# Reading a nanobody interface with a YchF/TatD family DNA exonuclease

The target, a YchF/TatD family DNA exonuclease: MIDVHCHLEQEDYDKDRDEVIEKCKKELKAVITSCAHPKDFELTMRMVENHKNFVFASCGIHPEYIKEISEKAKDNFLELITENKEKIAAIGETGLDYWYTKEVEWREKQKQLFIQLIEVAKELNKPLIIHCRDAFEDTIKILEHEDAKQVMLHMWGGHKFLKRVLENEYYISMNTIILRSKSYRKVVRDCPLDRLMLETDAPWLAPKKLIERVETRNDPTSIKVVAEKMADIKKISFEEIWNKCGENAVNFFKLPI

The starting nanobody: QVQLQESGGGLVQPGGSLRLSCAASGFTVKKYDMSWVRQAPGEGREWVSVISARSGNTYYVDSVKGRFTIARDNVKNTLYLLMDSLKSDDTAVYYCAKYYPGVPFDDFAYWGQGTQVTVSS

A model of the two together, with the target as the first chain:
Amino acid sequence: MIDVHCHLEQEDYDKDRDEVIEKCKKELKAVITSCAHPKDFELTMRMVENHKNFVFASCGIHPEYIKEISEKAKDNFLELITENKEKIAAIGETGLDYWYTKEVEWREKQKQLFIQLIEVAKELNKPLIIHCRDAFEDTIKILEHEDAKQVMLHMWGGHKFLKRVLENEYYISMNTIILRSKSYRKVVRDCPLDRLMLETDAPWLAPKKLIERVETRNDPTSIKVVAEKMADIKKISFEEIWNKCGENAVNFFKLPI
Amino acid sequence: QVQLQESGGGLVQPGGSLRLSCAASGFTVKKYDMSWVRQAPGEGREWVSVISARSGNTYYVDSVKGRFTIARDNVKNTLYLLMDSLKSDDTAVYYCAKYYPGVPFDDFAYWGQGTQVTVSS
């Protein structure tokens, strides 16, 4: 099994990051950690180097950072990605976040950044990991207009757009949100298994109830809980979910494992 | 145990100022999307402001832009709303809210008890 989207770079792991990774090796075949800001690139590359053939990297700029990333910092980071393409499995996290960003000017800057990262992914022949919050229509329009091919929509809640997602041959990854949200469960129910992958979005979204009164750090080993719930939703065996989603991830990201 | 305790409300004249506080325990304020939400008499809840866990960026509803400032003190584990140039339309119960990063606004928020702000001449 593979966790296709987590954030091992987060300071939540600063005291025990390597121990968490070693724990994950006992249960998983691989994890894809997403460097979402240029500041984390060095740490991400170090994790990949220290955990060869287990920790894989996605590199991008999360749309939430649109107001803080200078044009120069962006250009330098895109060069770093290109120079290190052999160490990078995917481009992302990238996309649109209209929940935080209400201003038309800044939404347009998010779109411009998103387009640039799509072009990097196409140039490098790397798959994309897409963030979308309150921006389903614009996200799909941009992906279609830019002729993006290798697309995984992380934590996609846009059931209304599922037919269009499938027509474009995009993939969807899901985490523990399906324990709590009917709309996300409907996406899993209606998305074909050969288009699904599993993630955790660790350190967030621990499988305990989000309304629990005690904070809990998530990690990639919770992916078993996601697979169990997906098996219940799809009305098929855990082993079938576990194996098929893992195969989808290996094939989509072209992992050498 | 997660707890949110709002304070600092009261009666103020139009044009006045208030600072609302939300003392948090059981979690680290910096690690979550934190917001202020208000509910005027007979109205639904209205999102006022949010500070992002991931970026620290701040966002405001148009009606309060330039007048209100959301801030957090990570040492005191406390969220603030600095309210200037208050108007009668700002009269409401103000709630502090905690959200998981990346989860839609109306899903799985944890709310405090609220503090009353009344703006009248």
């Amino acid at each position: 099994m593979i966790d296709v989207h987590c954030h091992l770079e987060q300071e939540d792991y600063d005291k025990d990051r390597d121990e968490v990774i070693e724990k994950c090796k006992k249960e998983l075949k691989a994890v894809i950690t997403s460097c979402a800001h240029p500041k984390d690139f060095e740490l991400t590359m170090r994790m990949v180097e220290n955990h060869k053939n287990f920790v894989f990297a996605s590199c991008g700029i999360h749309p939430e950072y649109i107001k803080e990333i200078s044009e120069k910092a962006k250009d330098n980071f895109l060069e770093l990605i290109t120079e290190n393409k052999e160490k990078i499995a995917a481009i992302g996290e990238t996309g649109l976040d209209y929940w935080y960003t209400k201003e038309v000017e800044w939404r347009e800057k998010q779109k411009q950044l998103f387009i640039q990262l799509i072009e990097v992914a196409k140039e490098l022949n790397k798959p994309l990991i897409i963030h979308c919050r309150d921006a389903f229509e614009d996200t799909i329009k941009i992906l279609e207009h830019e002729d993006a091919k290798q697309v995984m929509l992380h934590m996609w809640g846009g059931h209304k757009f599922l037919k269009r997602v499938l027509e474009n041959e995009y993939y969807i990854s899901m985490n523990t949100i399906i324990l709590r949200s009917k709309s996300y469960r409907k996406v899993v129910r209606d998305c074909p298994l050969d288009r699904l992958m599993l993630e955790t979005d660790a350190p967030w979204l621990a499988p305990k109830k989000l309304i629990e009164r005690v904070e809990t750090r998530n990690d990639p080993t919770s992916i078993k809980v996601v697979a169990e719930k997906m098996a219940d939703i799809k009305k098929i065996s855990f082993e079938e979910i576990w194996n098929k989603c893992g195969e989808n991830a290996v094939n989509f990201f072209k992992l050498p494992i | 145990q997660v707890q949110l305790q709002e304070s600092g409300g009261g009666l103020v004249q139009p044009g006045g100022s208030l600072r609302l506080s939300c003392a948090a325990s059981g979690f680290t304020v910096k690690k979550y999307d934190m917001s202020w939400v208000r509910q005027a008499p007979g109205e639904g809840r209205e999102w006022v402001s949010v500070i992002s866990a991931r970026s620290g960026n701040t966002y405001y509803v148009d009606s309060v832009k330039g007048r209100f400032t959301i801030a957090r003190d990570n040492v005191k584990n406390t969220l603030y709303l600095l309210m200037d140039s208050l108007k009668s339309d700002d009269t409401a119960v103000y709630y502090c809210a905690k959200y998981y990063p990346g989860v839609p606004f109306d899903d799985f928020a944890y709310w405090g008890q609220g503090t009353q702000v009344t703006v009248s001449s």

The site is made mostly of target loops, with some helical residues. It offers aromatic side chains (Y65, W99, Y100, Y184, W204), acidic ones (E11, D12, E64, E93, D134, E215) and arginines (R133, R180, R217). Residues are numbered sequentially along each chain, not by an antibody scheme. Every structure and every change in binding described here is a prediction, and none is a measurement.

## 1. K31R

Binder K31, in CDR1, forms a salt bridge with target D12. What happens when K31R presents the same charge on a different side chain?

The candidate is more likely to bind, by the model, and becomes the best design so far. R31 keeps the bridge and adds packing against target W204 and R217. Its broad, flat guanidinium group may provide enough contact to offset the nearby positive charge of R217.

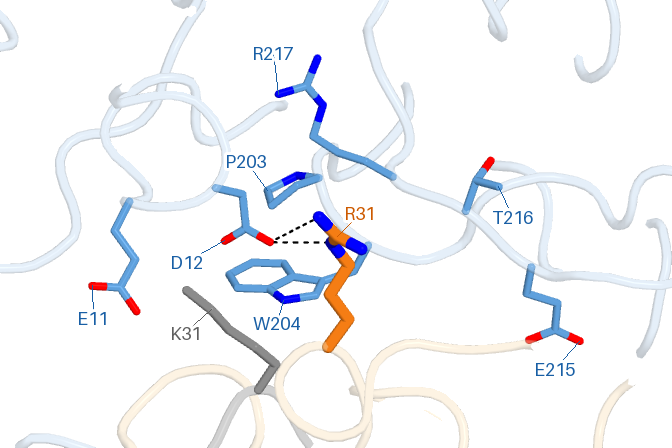
K31R near target D12, W204 and R217, with the old side chain in gray, the new one in orange and target residues in blue. The close-ups each come from a single predicted structure, whose polar contacts are dashed; a bond that most other predictions lack is treated as absent in the text.

## 2. N57F

In CDR2, binder N57 hydrogen-bonds to the backbone of target E64. How does N57F, an aromatic ring in place of an amide, compare?

It scores about level with the best design so far, so N57 stays. The ring lies against target Y65 and E68, and this packing may roughly repay the lost hydrogen bond.

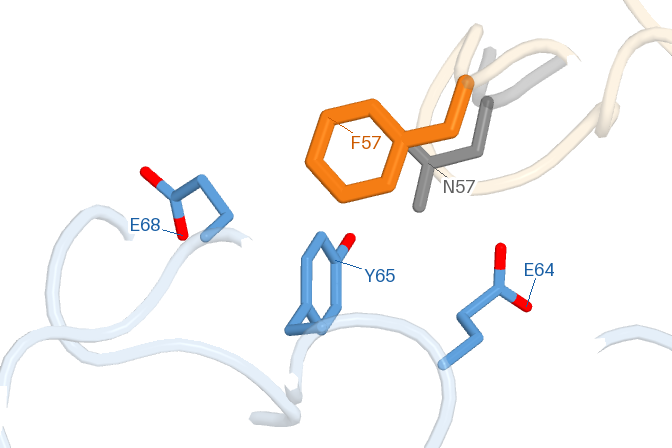
N57F beside target E64, Y65 and E68.

## 3. D33R and S52W

Binder D33, in CDR1, makes a salt bridge with target R133 and a hydrogen bond to target Y100. Binder S52, in CDR2, touches that tyrosine too and hydrogen-bonds to target E64. What do D33R and S52W do together?

The pair is predicted to be very harmful and is dropped. The model cannot place this candidate reliably, leaving no new contacts to interpret. Repulsion from R133 and crowding by tryptophan are both plausible, but their effects cannot be separated.

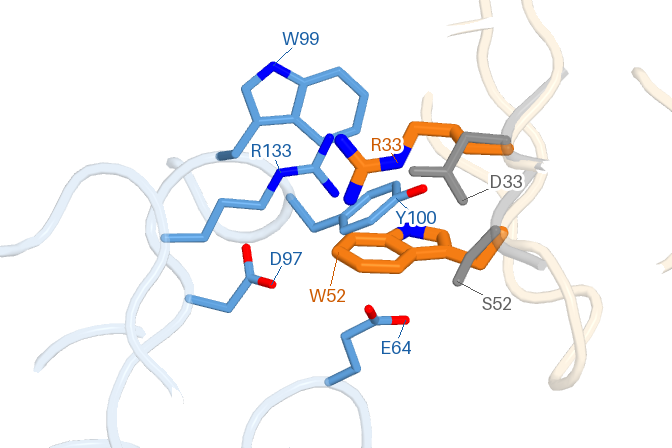
D33R and S52W laid onto the earlier design's pose, near target E64, Y100 and R133.

## 4. R54E

Binder R54, in CDR2, forms a salt bridge with target E93, hydrogen-bonds to target H7 and H62, and lies against E64, Y65 and W204. What follows from reversing its charge with R54E?

This candidate scores far below the best design so far, and R54 is retained. Its pose is uncertain, but glutamate would probably forfeit arginine's polar network and face repulsion from target E64 and E93.

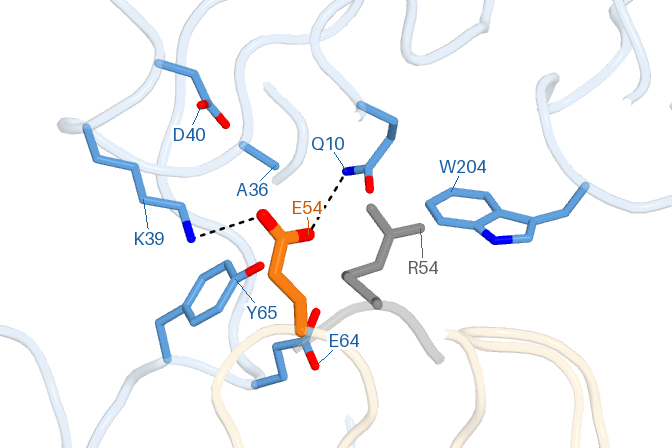
R54E with target E64, Y65 and W204.

## 5. F105A and D107E

In CDR3, binder F105 rests on target W99, while binder D107 has no consistent partner on the target. How does the loop respond to F105A with D107E?

The result is superior by the score, and both mutations carry forward. A105 still touches W99, and E107 hydrogen-bonds to target S183. Glutamate's extra reach may help, as may the smaller residue at 105, but neither is tested alone.

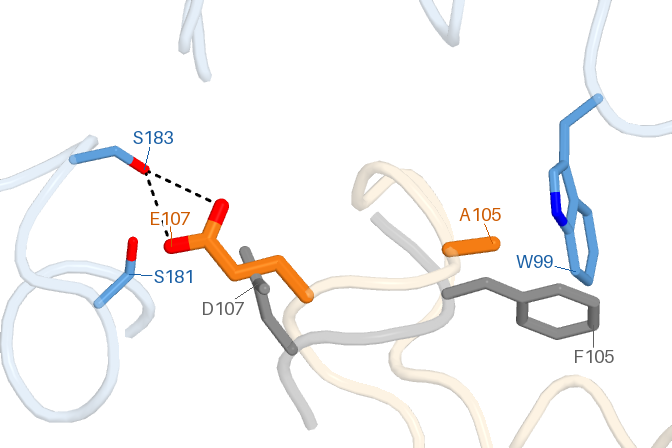
F105A and D107E with target W99, S181 and S183.

## 6. A105G and F108L

Binder A105 now contacts target W99, and binder F108, also in CDR3, contacts target S181 and Y184. What comes of trimming both, with A105G and F108L?

Together they are predicted to be helpful, and this becomes the best design so far. The G105 backbone hydrogen-bonds to target W99 and D134, while L108 settles against target I177 and R180. Nearby, binder P104 gains contact with target F136. Glycine may let the backbone approach more closely, though leucine's fit could matter as much.

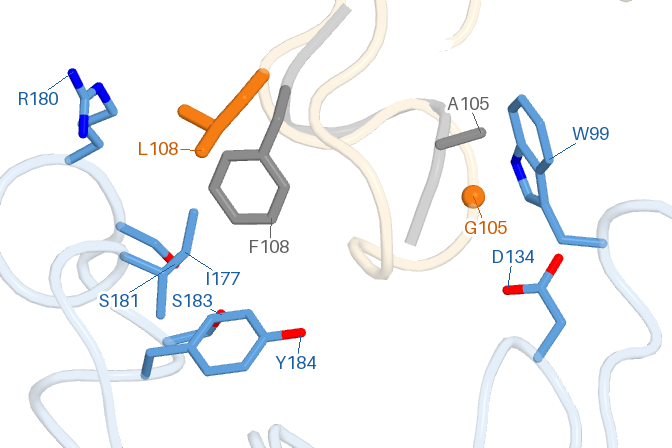
A105G and F108L among target W99, D134, I177, R180 and Y184.

## 7. T28N and P101Q

Binder T28, in CDR1, only grazes target E215, and binder P101, in CDR3, sits against target W204. Where do T28N and P101Q leave the design?

They are predicted to be harmless but bring no clear gain, and neither is kept. N28 remains at the margin, while Q101 preserves the W204 contact and hydrogen-bonds to target Y100. Binder R31 loses its own contact with W204, which may cancel any benefit.

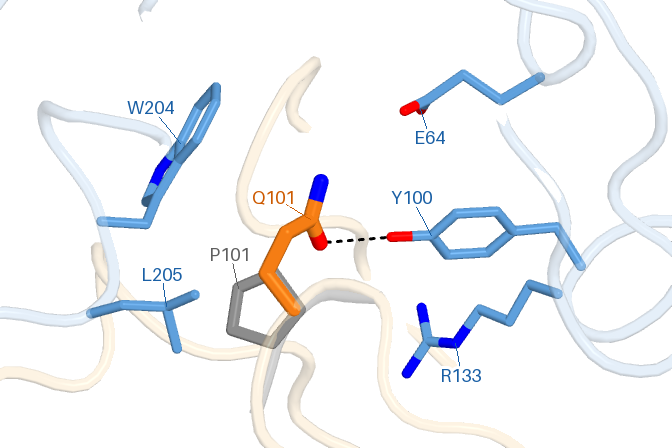
P101Q near target Y100 and W204.

## 8. Y99G and G105F

Target W99 meets both the ring of binder Y99, in CDR3, and the backbone of binder G105, which also bonds to target D134. What if Y99G removes one ring while G105F adds another?

By the model, the candidate is less likely to bind, and it is set aside. F105 touches W99, but the backbone hydrogen bonds at 105 disappear and G99 makes no lasting contact. Either loss could explain the decline, as could a looser loop at 99.

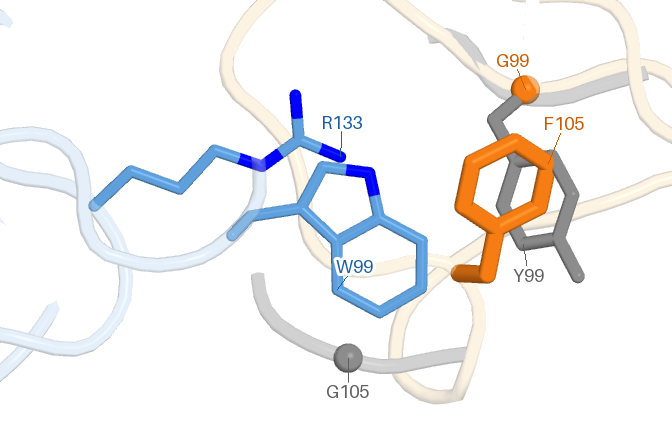
Y99G and G105F near target W99 and R133, with the old binder laid onto the new pose.

## 9. D33M

Binder D33 now lies against target W99 and Y100, still hydrogen-bonding to the latter and pairing with target R133. How does an uncharged side chain fare here, in D33M?

It is far inferior by the score, so D33 stays. Methionine touches the same target residues but makes neither the salt bridge nor the hydrogen bond. Since this mutation stands alone, it suggests that packing cannot replace aspartate's polar interactions here.

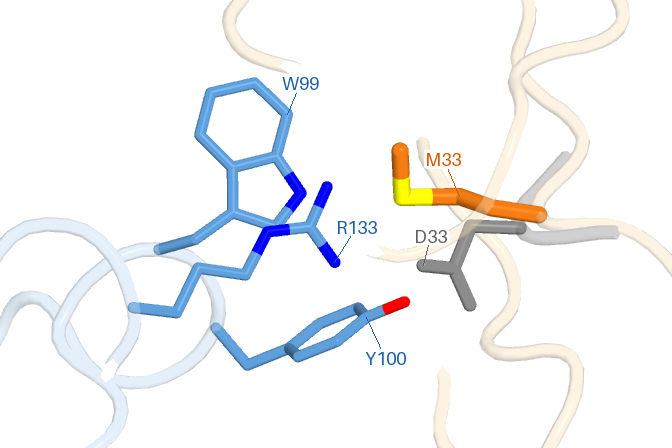
D33M with target W99, Y100 and R133.

## 10. P101N

Binder P101 leans on target W204 and, as a proline, constrains the CDR3 backbone. What is the effect of P101N?

The score is essentially unchanged, and proline remains. N101 still contacts W204, while binder R31 loses that contact, as in the candidate with glutamine at 101. The proline ring therefore seems dispensable.

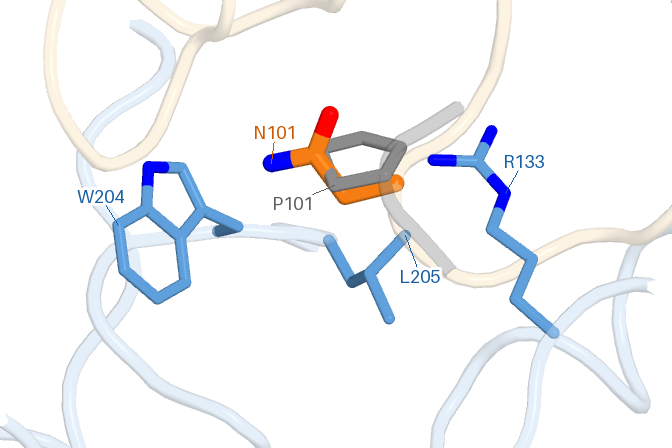
P101N beside target R133, W204 and L205.

## 11. G26Y and V103Q

Binder G26, in CDR1, brushes target R213 and E215. Binder V103, in CDR3, touches target I177 and bonds through its backbone to target R133. What do the larger side chains of G26Y and V103Q bring?

The candidate scores below the best design so far and is not kept. Y26 reaches R213, and Q103 trades valine's contacts for packing against target M155 and Y184. Binder G105 also loses its backbone hydrogen bonds. Glutamine may displace this stretch of CDR3, although a cost from Y26 cannot be excluded.

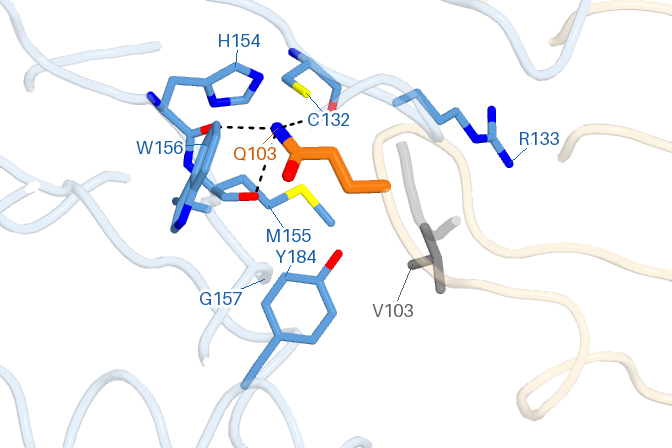
V103Q near target R133, M155 and Y184.

## 12. S52T and G105R

Binder S52 hydrogen-bonds to target E64 and Y100, as the backbone of binder G105 does to target W99 and D134. How do S52T and G105R turn out?

The model makes this candidate much less likely to bind, and both mutations are discarded. T52 touches serine's partners without hydrogen-bonding to them, and R105 finds no stable contact. Both positions may have little spare room, but the cost cannot be assigned to either.

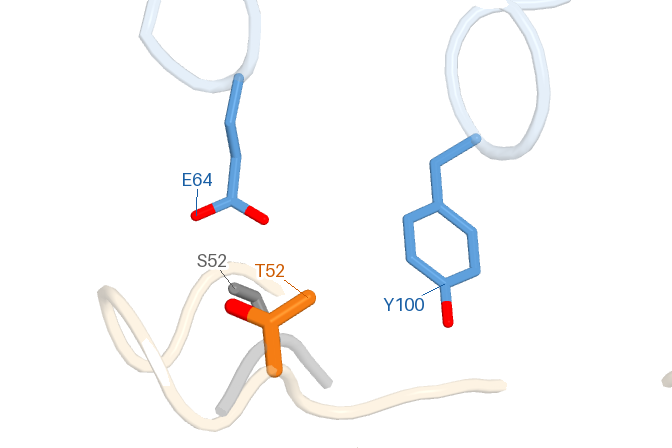
S52T with target E64 and Y100.

## 13. Y100D

The binder's own Y100, in CDR3, lies against target R180 and L205, hydrogen-bonds to R180, and bonds through its backbone to target R133. What happens when Y100D puts an acid there?

The mutation is predicted to be harmful, so tyrosine stays. D100 forms a salt bridge with R180 and keeps the backbone bond and the L205 contact, but sits close to the negative charge of target E215. That repulsion and the missing ring probably outweigh the new bridge.

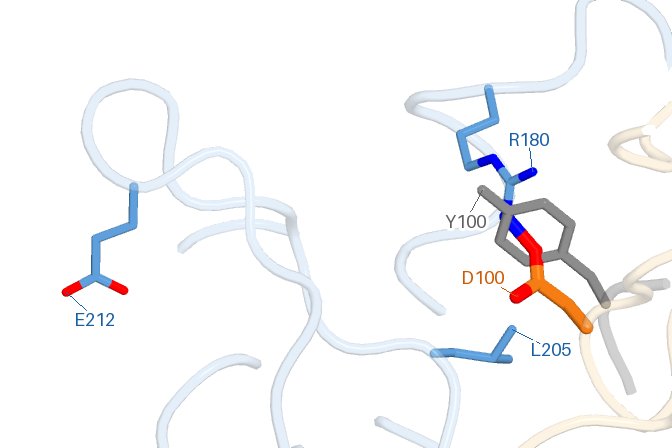
Binder Y100D near target R180 and L205.

## 14. A53G and V103S

Binder A53, in CDR2, lightly touches target Y100 and W204, while binder V103 contacts target I177 and R133. What results from the smaller residues of A53G and V103S?

The candidate scores far below the best design so far and is dropped. G53 gains a backbone hydrogen bond to W204. S103 keeps the backbone bond to R133 but loses I177, and binder P104 and R54 lose contacts with target F136 and H7, respectively. Reduced hydrophobic packing in CDR3 and a more flexible CDR2 could each contribute.

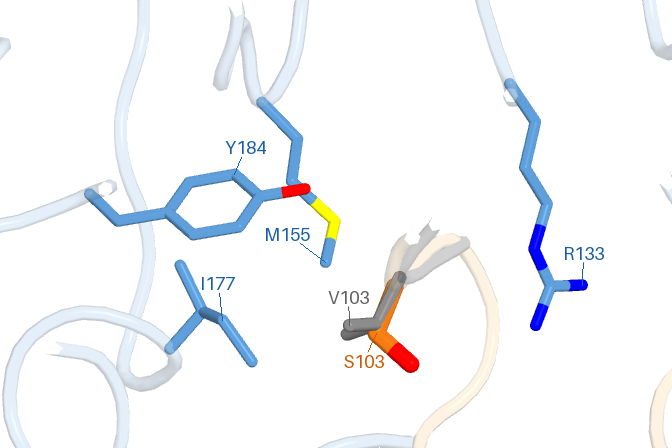
V103S among target R133, M155, I177 and Y184.

## What the predictions favor

The best design overall is candidate 6: QVQLQESGGGLVQPGGSLRLSCAASGFTVKRYDMSWVRQAPGEGREWVSVISARSGNTYYVDSVKGRFTIARDNVKNTLYLLMDSLKSDDTAVYYCAKYYPGVPGDELAYWGQGTQVTVSS

It differs from the start by K31R, F105G, D107E and F108L, scores far above it, and has a confidently predicted interface.

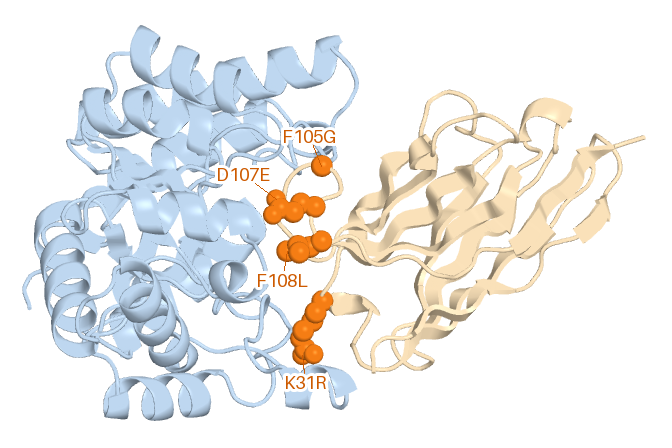
The final complex, with the target in pale blue, the binder in pale orange and side chains that differ from the start as orange spheres.

The clearest preferences come from single mutations. The predictions favor aspartate at binder position 33, facing target R133, and arginine at 54, facing target E64 and E93. They also prefer arginine to lysine at 31, by target D12 and W204, and tyrosine to aspartate at 100, by target R180 and L205.

Paired mutations give less certain guidance. They point to serine at binder position 52, alanine at 53, a ring at 99 against target W99, and a compact hydrophobic residue at 103 against target I177. Further along CDR3, they support glycine at 105 for backbone hydrogen bonds, glutamate at 107 to reach target S181 and S183, and leucine at 108. Binder positions 28, 57 and 101 tolerate the replacements tried.

The predictions argue against removing the charge at binder position 33 or reversing it at 54 and, more tentatively, against bulk at 52 or 105 and polar side chains at 103. A new contact is worth having only if it repays the packing and hydrogen bonds it displaces.